A tryptophan in a loop, flanked by a proline and a glutamate, is the most distinctive feature of the site studied here. Around it the surface is mixed: leucines, aromatics and a methionine lie among acidic side chains, with an arginine nearby. The target is a transposase from Bacillales, possibly only one domain of it.

Target sequence: MKNKLYVSILHRQVYPGPNVAPWEFAIEADSRVEEVFSKLFSQISDVELTNFLRSHLPAIPYHLDKENHQIDLRTMKLYALVHEYGDEESKKFVESLPYFR

The binder is a nanobody, a single antibody domain that usually grips its target with three loops, CDR1, CDR2 and CDR3. Its residues are numbered sequentially along the chain shown.

Starting binder: QVQLVETGGGLVQAGGSLRLSCATSGFSIIGLNVGWYRQAPGKERELVASISYNGDINYADSVKGRFTISRDNAKNTISLEMNSLKPDDTAVYYCNIKSPIRSAGQNWGQGTQVTVSS

Backbone model:
């Protein structure tokens, strides 16, 4: 069963209604798609935690570009899901992104 | 948690230069509008420079030709190169990101003080 859900990529949240919190995209998705969004958000959070820990360890060399690439890749996957399941406004926005084409 | 950290502020004499940097953490700036705003004492926060998600750049008239905004998506950083500084440029400078679609809120840094002496 598909439900209308409200997604914020900026805040890494999926909301069940439009009045819960600020959101960017409306989608229609079943529980499997909602789980994929949640997994991608969790993966980004895991990279963020790793970056935070490494930046506070004074003796360990750190290559920020690799971690940012991992976040960028997952963010593009999130936009692809928004394109697939989002409303017409959301689809148009994703199609206007420089890296989507 | 989304975090924005501004650096590069300080005290500089008129005619001098500063470079502000904003490090973003925990999210990609791909697909977001980014910008620098400033707020002088007793005034409202005003746009200084912005880069849209698709690369369009805008400057306030008061800074055109003196300031340069840039973004580096690979490093998740937003920069403001400030040249030919004037006392009127004195303000707290804030880094900002926001979604270009819907009014879904935005994130601000804590700000960095820029003071330009005569």
């Amino acid at each position: 069963m598909k439900n209308k859900l409200y997604v914020s990529i900026l805040h890494r949240q999926v909301y069940p209604g439009p009045n819960v919190a600020p959101w960017e995209f409306a989608i229609e998705a079943d529980s499997r798609v909602e789980e994929v969004f949640s997994k991608l958000f969790s993966q980004i959070s895991d990279v963020e935690l790793t970056n935070f820990l490494r930046s506070h360890l004074p003796a360990i060399p750190y290559h920020l570009d690799k971690e940012n690439h991992q976040i960028d890749l997952r963010t593009m996957k999130l936009y692809a899901l928004v394109h697939e399941y989002g409303d017409e406004e959301s689809k148009k926005f994703v199609e206007s992104l420089p890296y989507f084409r | 948690q989304v975090q924005l950290v501004e650096t590069g502020g300080g005290l500089v004499q008129a005619g001098g230069s500063l470079r502000l940097s904003c490090a973003t953490s925990g999210f990609s700036i791909i697909g977001l509008n980014v910008g620098w705003y400033r707020q002088a004492p007793g005034k409202e926060r005003e746009l200084v420079a912005s880069i849209s998600y698709n690369g369009d750049i805008n400057y306030a008239d008061s800074v055109k030709g003196r300031f340069t905004i840039s973004r580096d998506n690979a490093k998740n950083t937003i920069s403001l190169e400030m040249n030919s500084l004037k006392p009127d440029d004195t303000a707290v400078y804030y880094c900002n990101i926001k979604s270009p679609i819907r009014s879904a809120g935005q994130n601000w840094g804590q700000g960095t003080q820029v003071t330009v002496s005569s």

All structures and binding effects described here are predicted by computation; none has been measured. The model cannot place the starting binder reliably, so its contacts are unknown. Each trial alters the template, meaning the best-ranked design so far.

### Trial 1: I30Y and R102I

What happens when Ile30 in CDR1 becomes a larger aromatic and Arg102 in CDR3 becomes greasy? Neither old residue has a dependable contact to lose.

The pair ranks lower than the template, which stays unchanged. The new binder cannot be placed reliably either, so no contact explains the result.

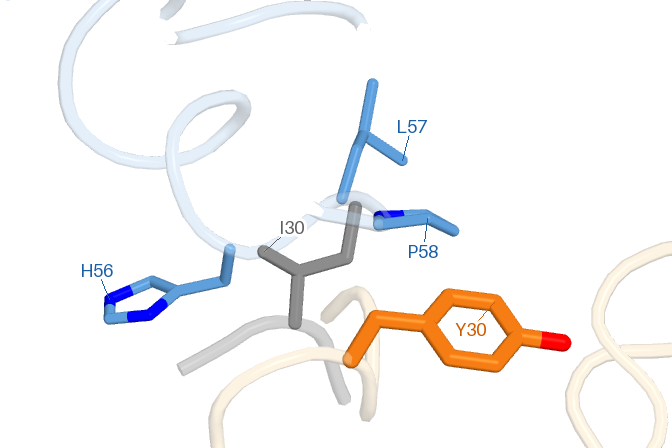
I30Y, with the old side chain gray, the new one orange and the target's His56, Leu57 and Pro58 blue; the old binder is laid onto the new pose. In every panel, a dashed line is a polar contact in that particular model; only those that persist from model to model count as bonds in the text.

### Trial 2: Y53W and R102E

Does a bulkier aromatic at CDR2 residue 53 help, alongside a reversal of charge at 102? The contacts of Tyr53 and Arg102 are still unknown.

This pair comes out behind in the prediction, and the template stands. With no trustworthy placement, the two swaps cannot be judged separately.

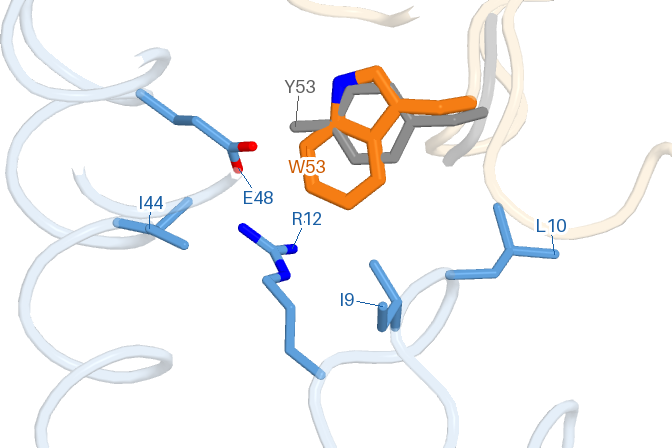
Y53W, with the old binder laid onto the new pose, near the target's Ile9, Leu10, Arg12, Ile44 and Glu48.

### Trial 3: G26N and G31R

Two CDR1 glycines gain side chains, one polar and one positively charged. Can they find partners on a surface with several acids? The glycines themselves have no established contacts.

The modelled interface deteriorates, and the swaps are dropped. The binder's position remains uncertain, so the contacts give no reason.

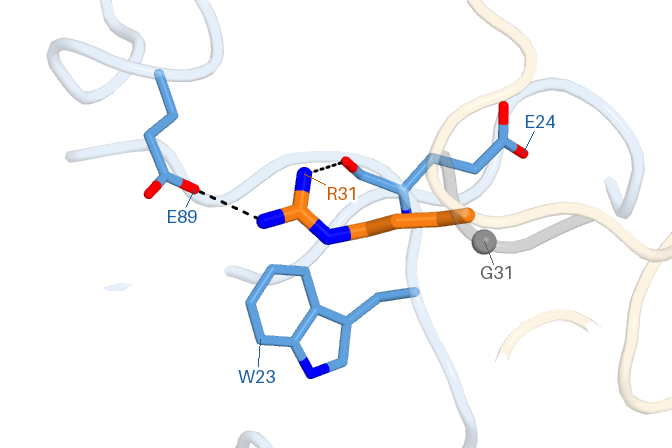
G31R, with the old binder laid onto the new pose, near the target's Trp23, Glu24 and Glu89.

### Trial 4: S28M and N54F

Would more greasy surface help, with methionine replacing Ser28 in CDR1 and phenylalanine replacing Asn54 in CDR2? What the old pair touches is again unknown.

The pair ranks lower, leaving the template as it was. No reliable contacts appear, and the cause stays open.

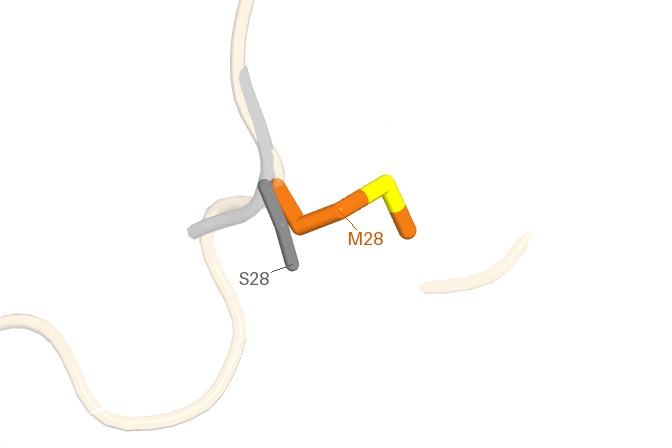
S28M, with the old binder laid onto the new pose; no target residue is close enough to be drawn.

### Trial 5: G26K and N107Y

Now Gly26 in CDR1 takes a long, positive side chain and Asn107 in CDR3 a large aromatic one. Neither old residue has a known contact. Does the pair give the binder a foothold?

It comes out far ahead in the prediction and becomes the template. The binder now has a confident placement. Lys26 hydrogen-bonds to the target's Arg12 through its backbone, while Tyr107 lies against Leu10 and hydrogen-bonds to His11. Tyrosine probably suits this spot because it is both greasy and polar, though the two swaps are not separated.

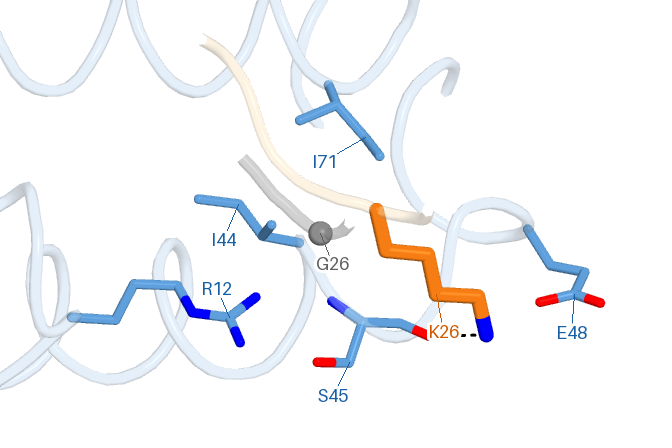
G26K, near the target's Arg12, Ile44, Ser45, Glu48 and Ile71.

### Trial 6: Y53R and P100G

Tyr53 in CDR2 and Pro100 in CDR3 both rest against the target's Phe93. What if one becomes charged and the other loses its side chain?

The pair is predicted to be strongly damaging, and the template is kept. The confident placement disappears, and with it both contacts. Phe93 probably prefers greasy or aromatic neighbors, but the trial cannot say which swap costs more.

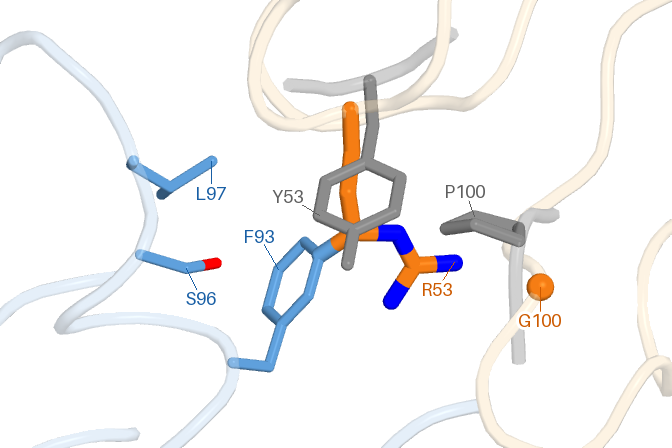
Y53R and P100G, near the target's Phe93, Ser96 and Leu97.

### Trial 7: F27S and G105V

Phe27 in CDR1 lies against Leu10, while Gly105 in CDR3 only grazes Leu10 and His11. Is it worth trading grease at one position for grease at the other?

The modelled interface improves, and both swaps are carried forward. Ser27 keeps only slight contact with Leu10, Arg12 and Ile71, but Val105 nestles against Leu10, His11, Pro22 and Glu24. Elsewhere, Tyr53 gains a hydrogen bond to Ser96 and contact with Leu97, while Ala104 loses a backbone hydrogen bond to His11. Valine's added greasy surface is a likely contributor.

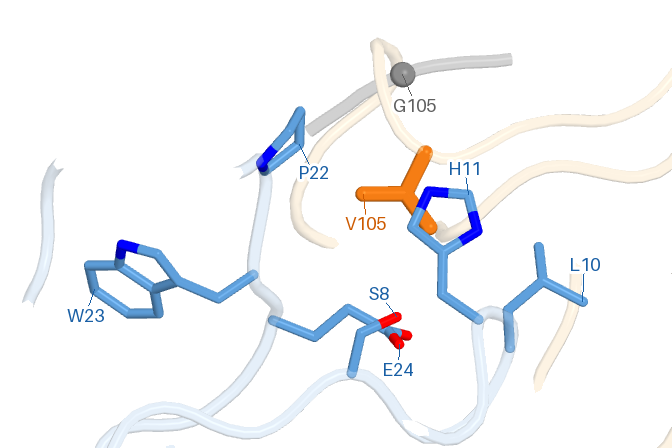
G105V, near the target's Ser8, Leu10, His11, Pro22, Trp23 and Glu24.

### Trial 8: S27T and I30T

Ser27 makes only light contacts. Ile30 touches Asp72, Met76 and Tyr99, and its backbone hydrogen-bonds to Tyr79. Can threonine serve at both positions?

The pair ranks far lower, so the template holds. Thr27 now rests on Leu10, and Thr30 keeps everything but its contact with Asp72. Binder Asn76 also loses a hydrogen bond to the target's Asn68. Threonine offers less greasy surface than isoleucine, but these modest changes do not fully explain so large a drop.

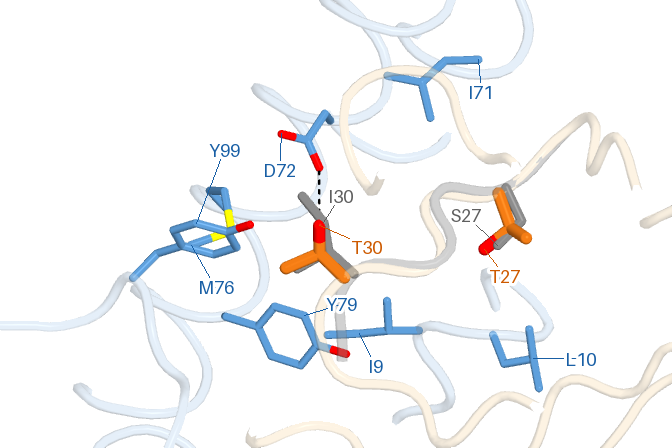
I30T and S27T, near the target's Ile9, Leu10, Ile71, Asp72, Met76, Tyr79 and Tyr99.

### Trial 9: Y53Q and Q106F

Tyr53 lies against Phe93 and Leu97 and hydrogen-bonds to Ser96. Gln106 in CDR3 has only faint contact with Leu10 and His11. Could a polar chain replace the tyrosine while an aromatic is added at 106?

The prediction puts this pair far behind, and it is not adopted. The reliable placement is lost. Glutamine can hydrogen-bond but lacks an aromatic ring, which may matter beside Phe93; the effect of Q106F remains unresolved.

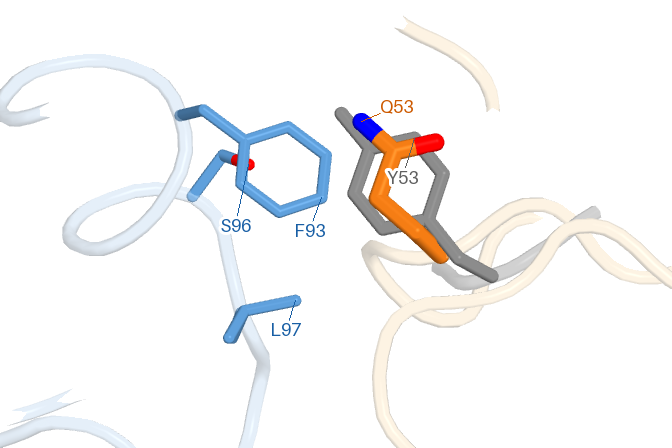
Y53Q, near the target's Phe93, Ser96 and Leu97.

### Trial 10: N54L and R102N

Asn54 scarcely meets Pro98. Arg102 lies along Pro22 and Trp23, and its side chain hydrogen-bonds to Trp23's backbone. What follows from a greasier residue at 54 and a shorter, uncharged one at 102?

The design ranks higher and becomes the new template. Leu54 settles against Ser96. Asn102 gives up the broad contact but keeps the hydrogen bond to Trp23's backbone. Nearby, Ile101 gains contact with Glu24, and Ala104 with Pro22. Asparagine is evidently long enough to keep the polar link, though credit for the gain cannot be divided.

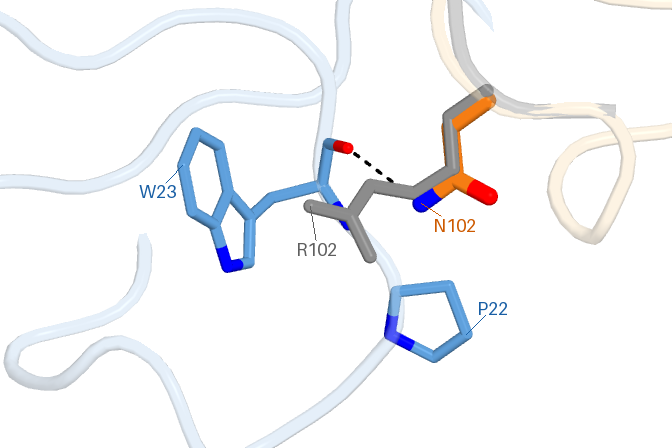
R102N, near the target's Pro22 and Trp23.

### Trial 11: Y53F and N102A

Tyr53 touches Phe93 and Leu97, and Asn102 hydrogen-bonds to Trp23's backbone. Does the interface need the polar groups of these two side chains?

Without them, the design falls far behind, and the template remains. Phe53 keeps both its neighbors, but Ala102 merely brushes Glu24. The whole pose shifts, and Ile30 loses its backbone hydrogen bond to Tyr79. Alanine's side chain cannot hydrogen-bond, so the lost link to Trp23 is a plausible cause, but not an isolated one.

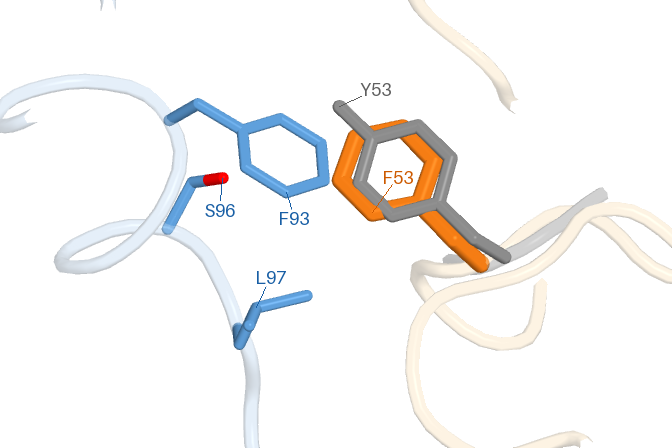
Y53F, near the target's Phe93, Ser96 and Leu97.

### Trial 12: S28F and V105R

Ser28 hydrogen-bonds to Asp72 and also touches Thr75. Val105 sits against Leu10, His11, Pro22 and Glu24. Can a large aromatic and a long, charged chain take over?

The modelled interface deteriorates sharply, and the swaps go no further. No dependable placement survives. Phenylalanine cannot replace serine's side-chain hydrogen bond, and arginine may be too large and charged for valine's place.

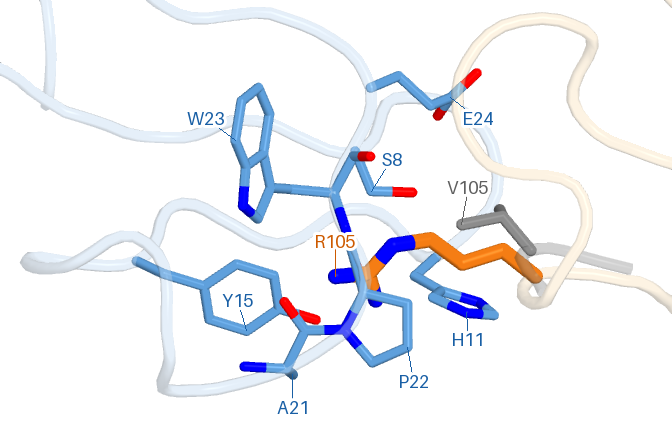
V105R, with the variant laid onto the earlier design's pose, near the target's Ser8, His11, Tyr15, Ala21, Pro22, Trp23 and Glu24.

### Trial 13: S27R and V105A

Ser27 still has only light contacts, and Val105 keeps its four neighbors. Might a new charge at 27 make up for a smaller side chain at 105?

The pair is predicted to be very damaging, and the template stays. Arg27 does form a salt bridge with Glu48 and a hydrogen bond to Leu10's backbone, but it also crowds Arg12, which carries the same charge. Ala105 has only marginal contact left. Both like-charge repulsion and lost greasy surface could contribute.

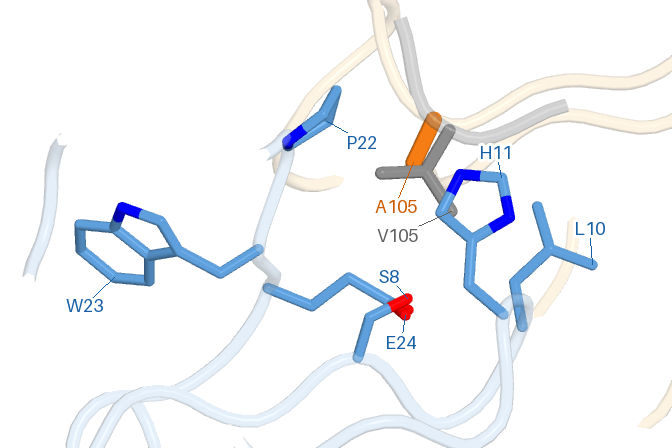
V105A, near the target's Ser8, Leu10, His11, Pro22, Trp23 and Glu24.

### Trial 14: Y53G and Y107L

Tyr53 touches Phe93 and Leu97; Tyr107 touches Leu10 and His11, with a hydrogen bond to His11. What remains if one side chain vanishes and the other is only greasy?

Too little, it seems: the design ranks far lower and is set aside. Gly53 has no steady contact, while Leu107 keeps Leu10 but loses His11. Leucine has no polar group to restore that hydrogen bond, though the glycine may be equally to blame.

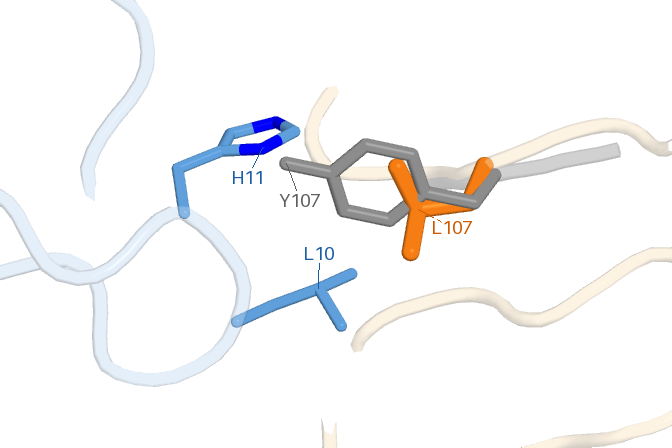
Y107L, near the target's Leu10 and His11.

### Trial 15: L32W and Y107T

Leu32 in CDR1 rests on Leu10, near Tyr107's contacts with Leu10 and His11. Can a larger aromatic at 32 offset a smaller residue at 107?

The pair comes out far behind, and the template is retained. Trp32 reaches Ile9, Leu10 and Glu24, but Thr107 only skims Leu10, and Ile30 loses Asp72 and Met76. Threonine's small size probably leaves tyrosine's role unfilled; whether Trp32 does harm is unclear.

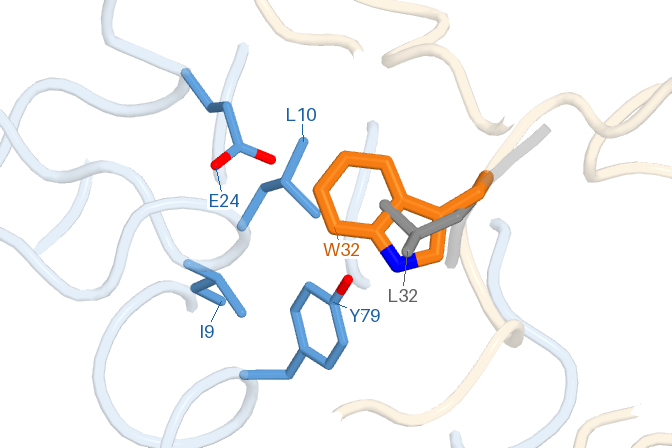
L32W, near the target's Ile9, Leu10, Glu24 and Tyr79.

### Trial 16: K26S and S27F

Lys26 hydrogen-bonds to Arg12 through its backbone and lies against Glu48, beside the lightly engaged Ser27. Would a small polar residue followed by an aromatic work as well?

This pair, too, ranks far lower, and the template is unchanged. Yet Ser26 keeps the backbone bond and adds a hydrogen bond to Glu48, while Phe27 gains contact with Leu10. The contacts do not explain the drop. Losing lysine's positive charge beside Glu48 is one possible factor.

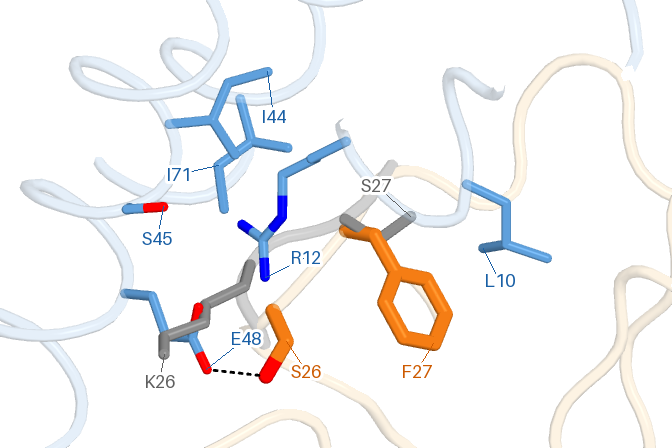
K26S and S27F, near the target's Leu10, Arg12, Ile44, Ser45, Glu48 and Ile71.

### What this target wants from a binder

The best design is the template from trial 10, predicted to rank far ahead of the start. It carries G26K, F27S, N54L, R102N, G105V and N107Y.

Final binder: QVQLVETGGGLVQAGGSLRLSCATSKSSIIGLNVGWYRQAPGKERELVASISYLGDINYADSVKGRFTISRDNAKNTISLEMNSLKPDDTAVYYCNIKSPINSAVQYWGQGTQVTVSS

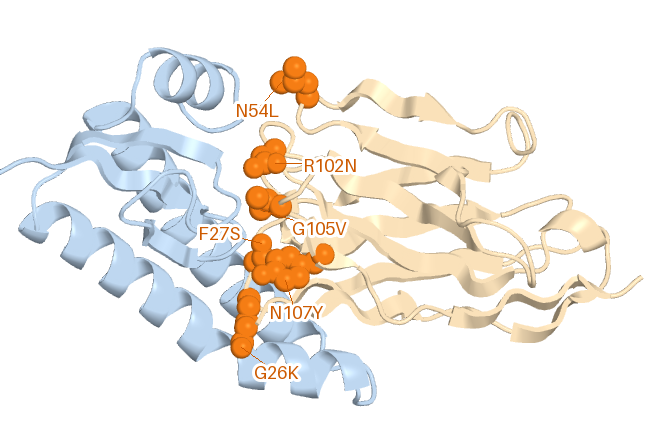
The whole final complex, with the target pale blue, the binder pale orange and the side chains that differ from the start shown as orange spheres.

The predictions favor a tyrosine at 53, against Phe93 and Leu97, and another at 107, where greasy contact with Leu10 joins a hydrogen bond to His11. They favor a mid-sized greasy residue at 105, with valine ahead of the glycine, alanine and arginine designs. Ile30, Leu32, Leu54 and Pro100 supply further greasy contact.

Polar needs are more local: a side chain at 102 that can hydrogen-bond to Trp23's backbone, a serine at 28 for Asp72, and a lysine at 26 near Glu48. At 27, small serine leads, while the phenylalanine, threonine and arginine designs trail.

The predictions advise against removing the ring at 53, placing arginine at 105, or adding positive charge near Arg12 at 27. Since every trial changes two residues, these remain preferences of the whole pattern, not proven effects of single positions.